# Changing side chains on a minibinder for NADH-quinone oxidoreductase subunit 2

The target is NADH-quinone oxidoreductase subunit 2 from Fusobacterium, possibly a single domain of it: MIPKKDIAFQELEAYISTFEDKKSSLIIILHKAQEIFGYIPEEVQEFVAEKVGVPVSKVYEVVNFYSFFSMKPKAKYHISVCTGTGCRARGSEKILEFLQKELKIQKIGDLTEDNLFSLNSLGCMGACGLAPVVVIGKDIHGRLKLEDVKVIIEKYRDSNA

The starting design is a 90-residue minibinder: QRELYLVLEAFEEALKTKDPELRRKLVRQIDNFMEHHGYHKFAKRLKKLLKGDVSDKTFHKELKKIKREFFRKYFGGHSKEEFEKYLKNQ

The two are predicted to dock like this:
Amino acid sequence: MIPKKDIAFQELEAYISTFEDKKSSLIIILHKAQEIFGYIPEEVQEFVAEKVGVPVSKVYEVVNFYSFFSMKPKAKYHISVCTGTGCRARGSEKILEFLQKELKIQKIGDLTEDNLFSLNSLGCMGACGLAPVVVIGKDIHGRLKLEDVKVIIEKYRDSNA
Amino acid sequence: QRELYLVLEAFEEALKTKDPELRRKLVRQIDNFMEHHGYHKFAKRLKKLLKGDVSDKTFHKELKKIKREFFRKYFGGHSKEEFEKYLKNQ
Repeated sequence: MIPKKDIAFQELEAYISTFEDKKSSLIIILHKAQEIFGYIPEEVQEFVAEKVGVPVSKVYEVVNFYSFFSMKPKAKYHISVCTGTGCRARGSEKILEFLQKELKIQKIGDLTEDNLFSLNSLGCMGACGLAPVVVIGKDIHGRLKLEDVKVIIEKYRDSNA
Repeated sequence: QRELYLVLEAFEEALKTKDPELRRKLVRQIDNFMEHHGYHKFAKRLKKLLKGDVSDKTFHKELKKIKREFFRKYFGGHSKEEFEKYLKNQ
């Protein structure tokens, strides 16, 4: 049985081999790599650099420059904390701080270690009657208290198989 | 300066690619670069292309013209190869 990751690298290698001038095709090769892997981590960057024949620093430069490439996986559940004036007045800042601590996320925009959650803050979401609001994936959680937040997070952890 | 080289590569891939989604992403990236660096005349032309009412042939022709005019204005009409040499000699 071939692991899924090895199958993905085989698919990428086969795609790269279709190009006569691999160096001039770096962008489209990396675009394909992101389709296959979902993102372009260091391991994939190193593979592309080797197969194309360019320094890995060139691959990193390209991945970092174009806004449509990502070096990090997308979290399964993206958490957005409303930090608009109404939500802030009702304690959204404390909810954001609690989530950072609970999820062990030091920087807004980062993912949890298991890639289950990512955490961000957003301005007014137009749901002032529901303040404070946290959106998790497609689910809207309004009128939150701190004690509710931990329970909600554990619910998503438990439903993750 | 490294950004200019990456923008040149974005132009070249956008002119070469058969993937309209990738092409649109690349042109949007070039537009953002032009706006950020104050090249508003070029950015305006790129935004017109992104509105999407032109044929693929017209899109290609106009994008090629924009590339040529931009690099001629700032690098004397030099090719990608000549521009690459310039950046490597920095």

The site includes helical target residues from S24 to H31 and from K58 to F65, followed by a loop carrying Y66, S67 and F68. The binder meets this mix of aromatic, aliphatic and polar groups with its first two helices.

All structures and effects described here come from computation, not from experiment. Each mutant is made from the best design so far, called the current lead, and compared with it.

## L to P at position 6 and F to M at position 11

Both changes fall in the binder's first helix. L6 rests against target E61 and F65, and its backbone forms a hydrogen bond with Y66. F11 has no lasting contact with the target.

Predicted binding is reduced. P6 keeps the F65 contact and the hydrogen bond but no longer reaches E61, while M11 stays out of the interface. Binder R2 also loses its salt bridge to target E61, and binder E3 comes away from F65. Proline may distort the helix, although this pair alone cannot assign blame.

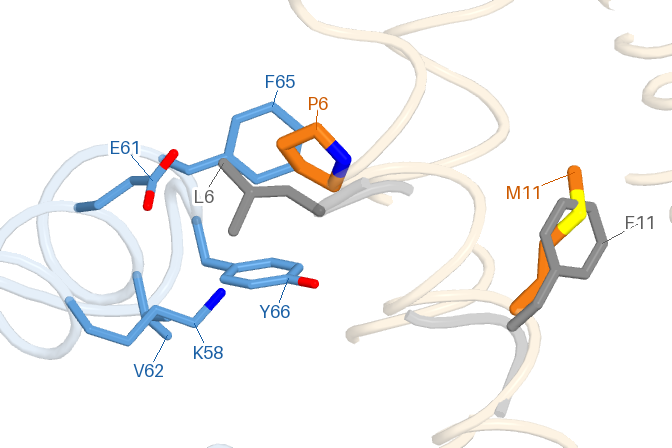
L to P at position 6 and F to M at position 11, with old side chains in gray, new ones in orange, and target K58, E61, V62, F65 and Y66 in blue. In every panel, a dashed line is a polar contact in that particular model; the description keeps to bonds found in a majority of the models.

## L to P at position 6

Here the leucine lying against target E61 and F65 is the only residue replaced.

The change is predicted to diminish binding sharply. The same contacts disappear at binder positions 2, 3 and 6, so proline is enough to cause those losses. It lacks the amide hydrogen that a helix uses for backbone bonding, and probably unsettles this end of the helix. The contacts do not explain why the double mutant suffers less.

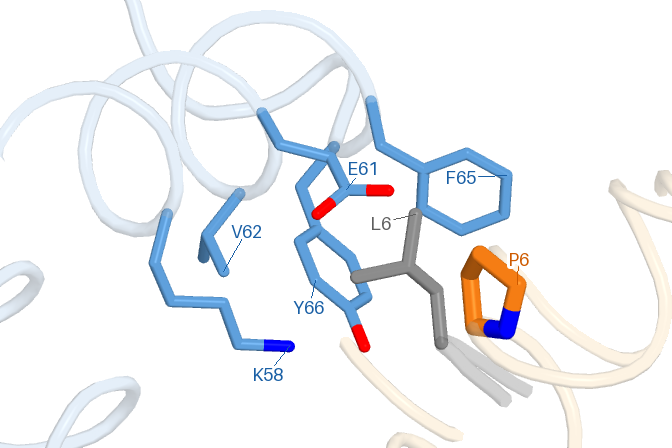
L to P at position 6, shown with target K58, E61, V62, F65 and Y66.

## K to Q at position 16 and K to L at position 25

Binder K16, in the first helix, forms a hydrogen bond with the backbone of target S24. Binder K25, in the second, bonds to target H31 and lies against F68.

Predicted binding is essentially unchanged. Q16 keeps the S24 bond and adds one to target S25, while L25 makes only a nonpolar contact with H31. Binder E13 gains contact with target S24 and S25 and a hydrogen bond to the backbone of target L26. However, binder A10 stops packing against Y66, and binder L22 leaves H31 and F68. The gains and losses may cancel, and the starting design remains the current lead.

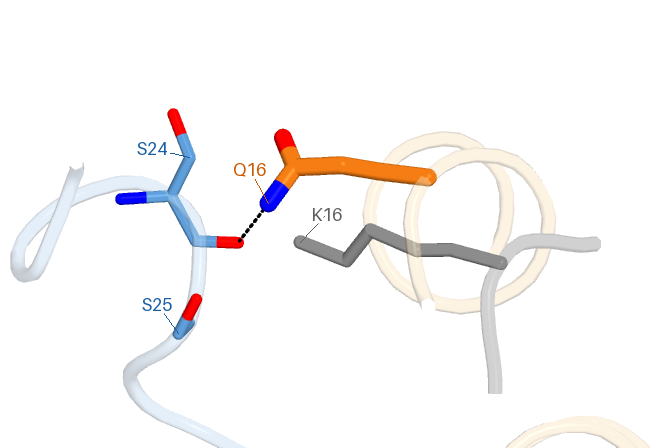
K to Q at position 16, shown with target S24 and S25.

## E to R at position 3

Near the start of the first helix, binder E3 leans on the ring of target F65. This change reverses its charge.

The mutant shows no clear difference in predicted binding and is set aside. R3 leans on F65 too, plausibly because both side chains have a hydrocarbon stretch that can lie against a ring. Elsewhere, binder K16 gains a hydrogen bond to target S24, and binder R2 loses its salt bridge to E61.

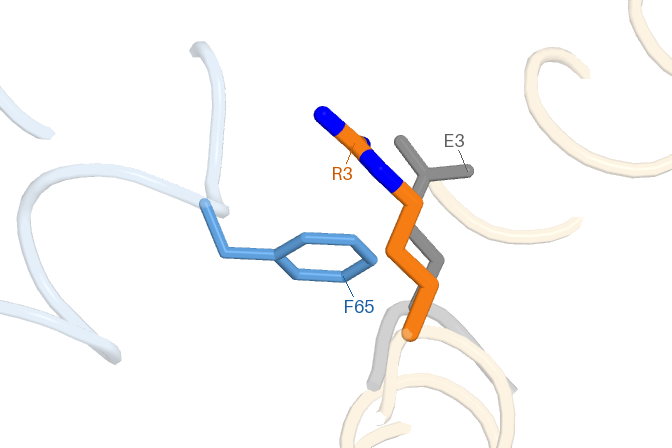
E to R at position 3 beside target F65, with the old binder superimposed on the new pose.

## Q to D at position 29

Binder Q29, in the second helix, faces the target's loop. It touches Y66 and forms hydrogen bonds with the backbones of F65 and S67 and with the S67 side chain.

This change is predicted to boost binding, and the mutant becomes the current lead. D29 gives up the F65 bond, but keeps the Y66 contact and both kinds of bond to S67, and now touches F68 as well. A carboxylate is a strong acceptor for a backbone amide and a serine hydroxyl, and the shorter side chain may fit the loop more snugly.

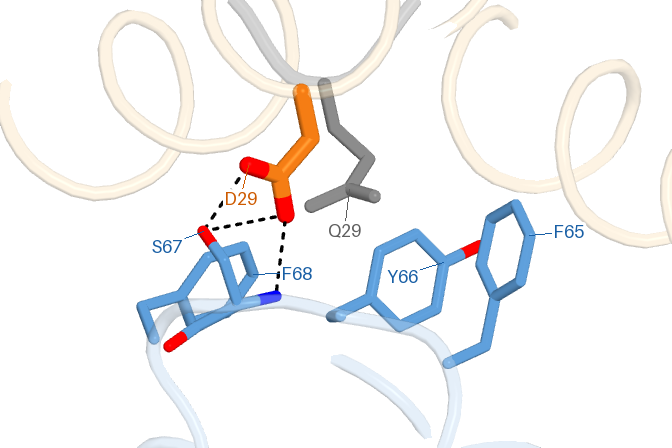
Q to D at position 29, shown with target F65, Y66, S67 and F68.

## V to A at position 7 and E to L at position 9

In the first helix of the current lead, which now carries D29, V7 only grazes target F65. Binder E9 forms a salt bridge with target K58.

Predicted binding is greatly reduced. The mutant has no reliably modelled position on the target, so its contacts cannot be read. Trimming a hydrophobic side chain and removing a charge partner could each contribute.

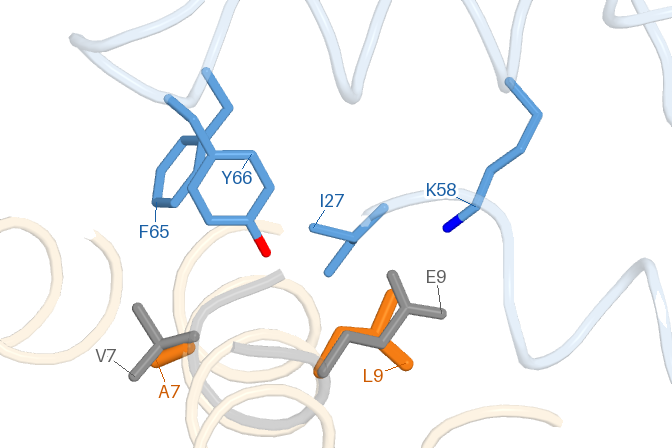
V to A at position 7 and E to L at position 9, with the mutant superimposed on the earlier pose near target I27, K58, F65 and Y66.

## E to R at position 3, with D29 present

The charge reversal is now made in the current lead, where binder E3 still lies against target F65.

Again, predicted binding is about the same, and the change is not kept. R3 maintains the F65 contact. Two backgrounds now suggest that the sign of the charge matters little here.

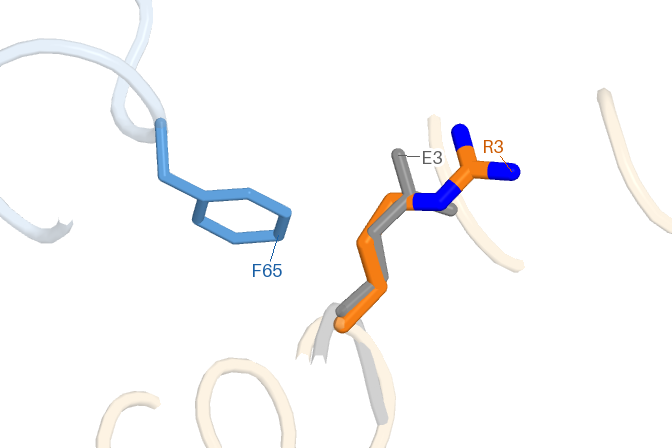
E to R at position 3, shown with target F65.

## V to A at position 7

This mutant shortens only binder V7, the residue that brushes target F65.

Predicted binding falls steeply, and the complex again cannot be modelled with confidence. This change alone could therefore account for the earlier result with positions 7 and 9. So light a contact does not explain so large an effect. Valine may support the binder's own packing or help seat the first helix against F65.

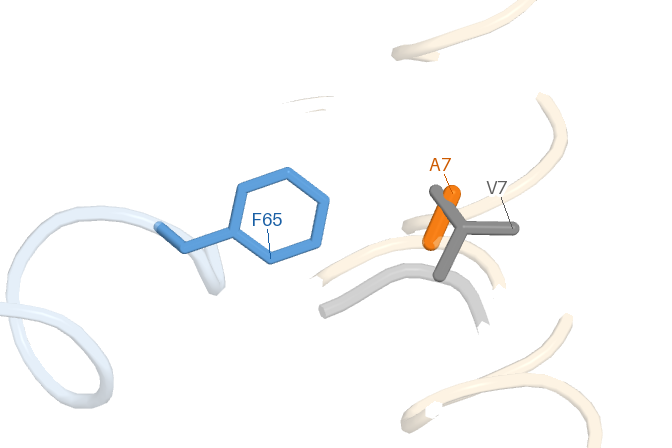
V to A at position 7, shown with target F65.

## E to L at position 9 and I to V at position 30

Binder E9 pairs with the positive charge of target K58. Binder I30, in the second helix, makes no persistent target contact.

Together the changes are predicted to diminish binding severely. The binder shifts on the target, L9 just skims I27 and Y66, and binder L6 loses contact with E61. V30 remains out of contact. The missing salt bridge is a plausible cause, since leucine cannot pair with lysine, but the smaller residue at position 30 could also disturb the fold.

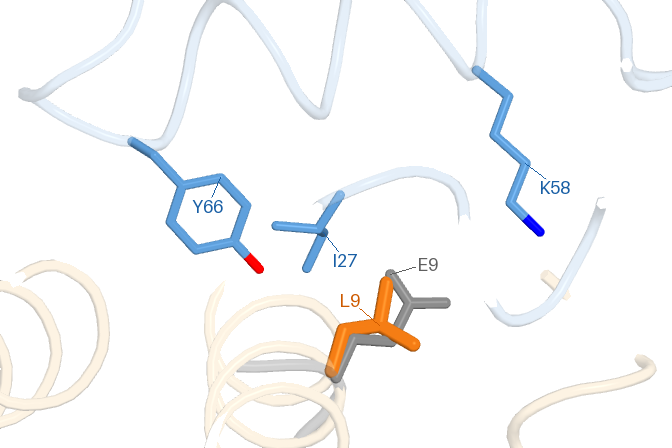
E to L at position 9, shown with target I27, K58 and Y66.

## K to M at position 25

Binder K25 lays its chain against target F68 and forms a hydrogen bond with H31. Methionine has a similar shape but no charge.

The mutant has reduced predicted binding. M25 keeps the F68 contact and loses the hydrogen bond, apparently gaining nothing in return. That bond need not be essential, since the earlier mutant with Q16 and L25 also lacks it and holds level.

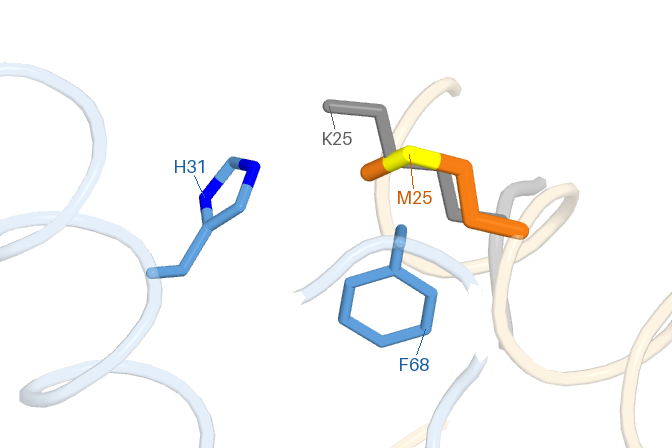
K to M at position 25, shown with target H31 and F68.

## L to P at position 6, with D29 present

In the current lead, binder L6 contacts target E61, V62 and F65, and its backbone bonds to Y66.

Predicted binding is strongly reduced, with no dependable pose for the mutant. D29 does not compensate for the proline, which probably both disrupts the helix and removes leucine's broad hydrophobic contact.

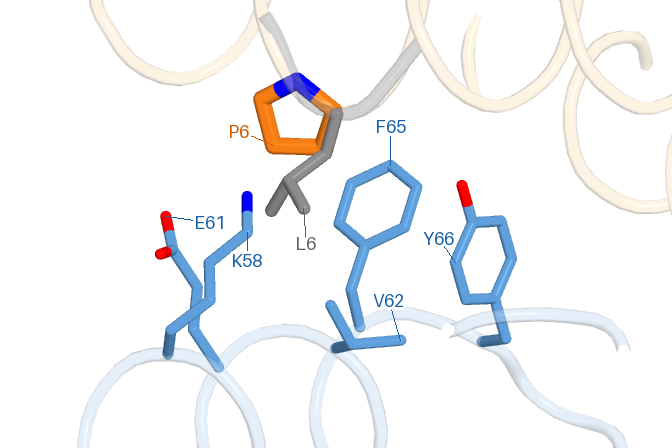
L to P at position 6, shown with target K58, E61, V62, F65 and Y66.

## K to G at position 88

Binder K88 sits in the fifth helix, near the end of the chain, and has no regular contact with the target.

Predicted binding is effectively unchanged, so the current lead stays. G88 makes no contact either. Glycine tends to weaken helices, but fraying this close to the terminus would probably leave the interface alone.

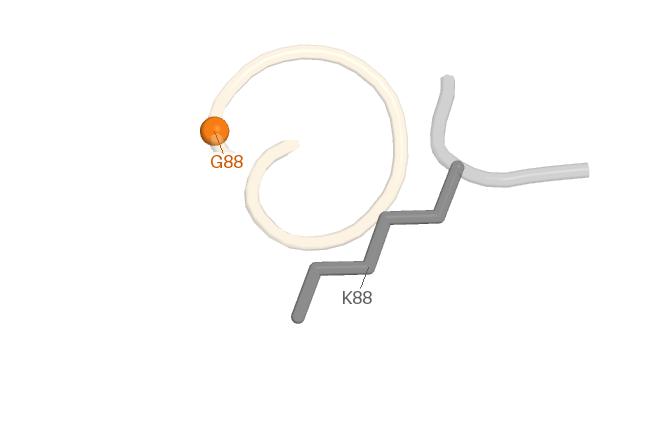
K to G at position 88, with the old binder superimposed on the new pose and no target residue close enough to draw.

## E to L at position 3

Binder E3, which rests on target F65, is replaced with a fully nonpolar side chain.

This change is predicted to diminish binding. L3 still touches F65, so the contacts do not account for the drop. Since glutamate and arginine perform alike, the position may be partly exposed to water and better suited to a long side chain with a polar tip.

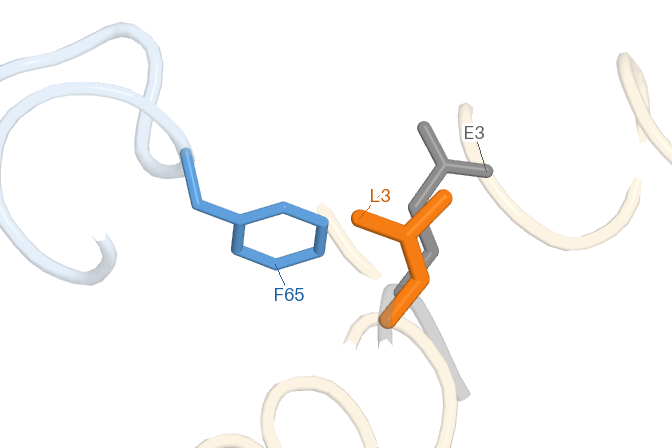
E to L at position 3, shown with target F65.

## A to G at position 10 and K to L at position 25

Binder A10, in the first helix, sits against target Y66 and bonds to it through the backbone. Binder K25 contacts target H31 and F68.

Predicted binding is improved, and both changes join D29 in the current lead. G10 keeps the backbone bond without the side-chain contact, and L25 lies against F68 without bonding to H31. Binder E13 now touches target S24 and S25 and forms a hydrogen bond with the backbone of target L26.

Removing the alanine methyl may let the first helix settle closer. However, the same E13 contacts appear in the earlier mutant with Q16 and L25, so leucine may be involved. Neither change is tested alone, and the credit belongs to the pair.

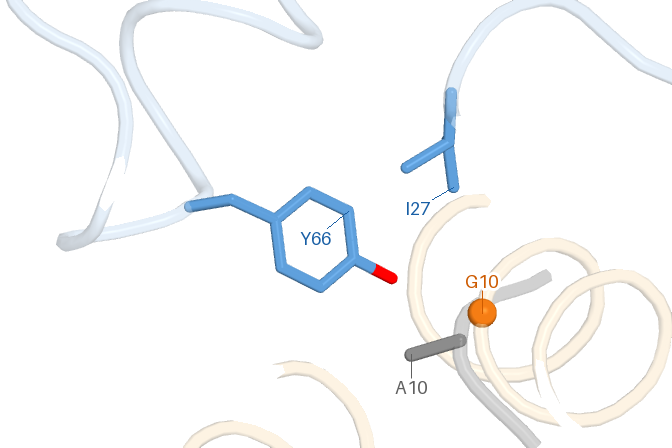
A to G at position 10, shown with target I27 and Y66.

## K to Q at position 67 and K to D at position 85

These binder lysines lie in the fourth and fifth helices, and neither holds a contact with the target.

The pair leaves predicted binding much as it was and is not carried forward. Q67 and D85 also stay clear of the target, which suggests that charge at these positions has little influence on the interface.

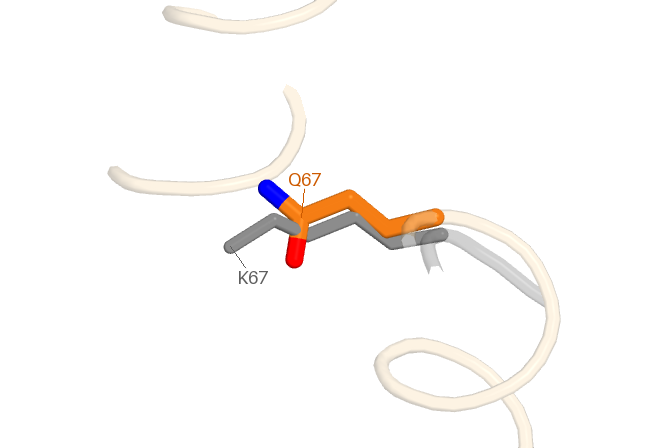
K to Q at position 67, with no target residue near enough to show.

## L to I at position 26

Binder L26, in the second helix, nestles against target I27, Y66 and F68. Isoleucine is the same size but branches nearer the backbone.

Predicted binding shows no real change, and leucine is retained. I26 keeps the I27 and F68 contacts but loses Y66, while binder E13 gains a contact with target L26. This hydrophobic patch seems to accept either shape.

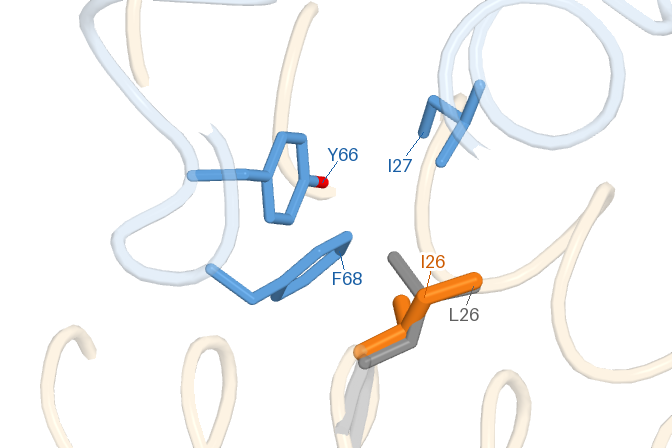
L to I at position 26, shown with target I27, Y66 and F68.

## Y to F at position 5 and L to V at position 22

Binder Y5, in the first helix, makes only glancing contact with target K58. Binder L22, in the second, spans target I28, H31 and F68.

Predicted binding is reduced by a wide margin. F5 has no stable contact, and V22 reaches only I28. Binder K16 and T17 both lose I28. Binder L25 picks up H31, and binder D19 moves away from the like charge of target E35, but evidently neither is enough. Valine may be too short to fill leucine's place, although the loss of the tyrosine hydroxyl could also contribute.

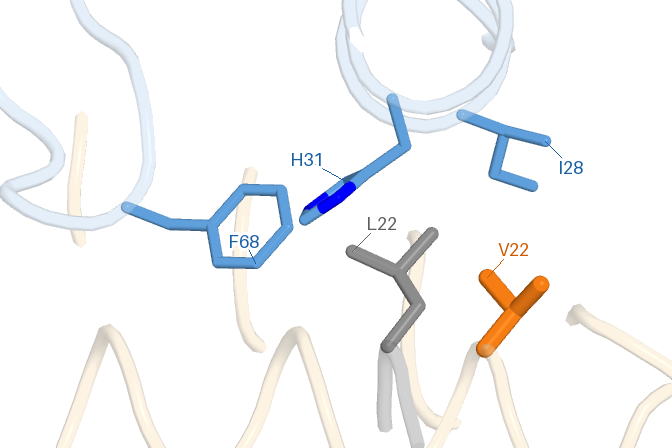
L to V at position 22, shown with target I28, H31 and F68.

## The resulting design

The best design overall carries Q to D at position 29, A to G at position 10 and K to L at position 25. Its predicted binding is greatly improved over the start, and its interface is modelled with confidence.

Its sequence is: QRELYLVLEGFEEALKTKDPELRRLLVRDIDNFMEHHGYHKFAKRLKKLLKGDVSDKTFHKELKKIKREFFRKYFGGHSKEEFEKYLKNQ

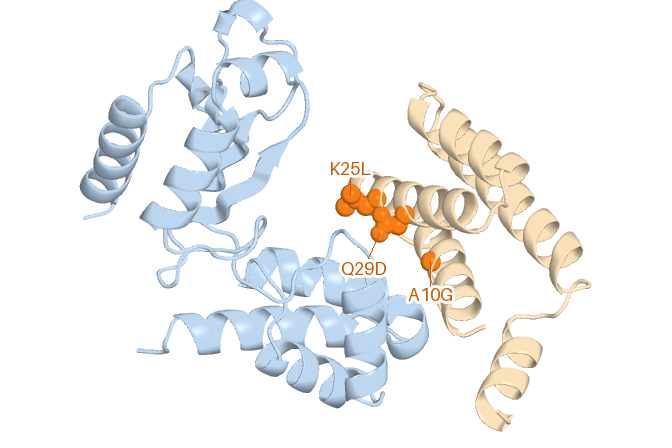
The whole final complex, with the target in pale blue, the binder in pale orange and the side chains that differ from the start as orange spheres.

## What this target wants from a binder

The predictions favor hydrophobic cover for the target's aromatic residues and nearby isoleucines. Binder L6, V7 and F33 meet F65, while L22, L25 and L26 surround F68, with L22 also reaching I28 and L26 reaching I27 and Y66. Position 26 accepts leucine or isoleucine. Glycine at position 10, against Y66, is favored in combination with leucine at position 25.

Polar contacts frame this patch. The clearest single gain in predicted binding comes from a short acidic side chain at position 29, bonding to target S67. Binder E13 bonds to the target backbone from L26 to I28, K16 bonds to target S24 and S25, and E9 pairs with K58. Position 3 does better with a long charged side chain of either sign than with leucine, while binder positions 67, 85 and 88 appear tolerant.

The predictions argue against proline at position 6, alanine at position 7, leucine at position 3 and methionine at position 25. They also suggest keeping the acid at position 9 and the full reach of leucine at position 22, though that evidence comes only from paired changes.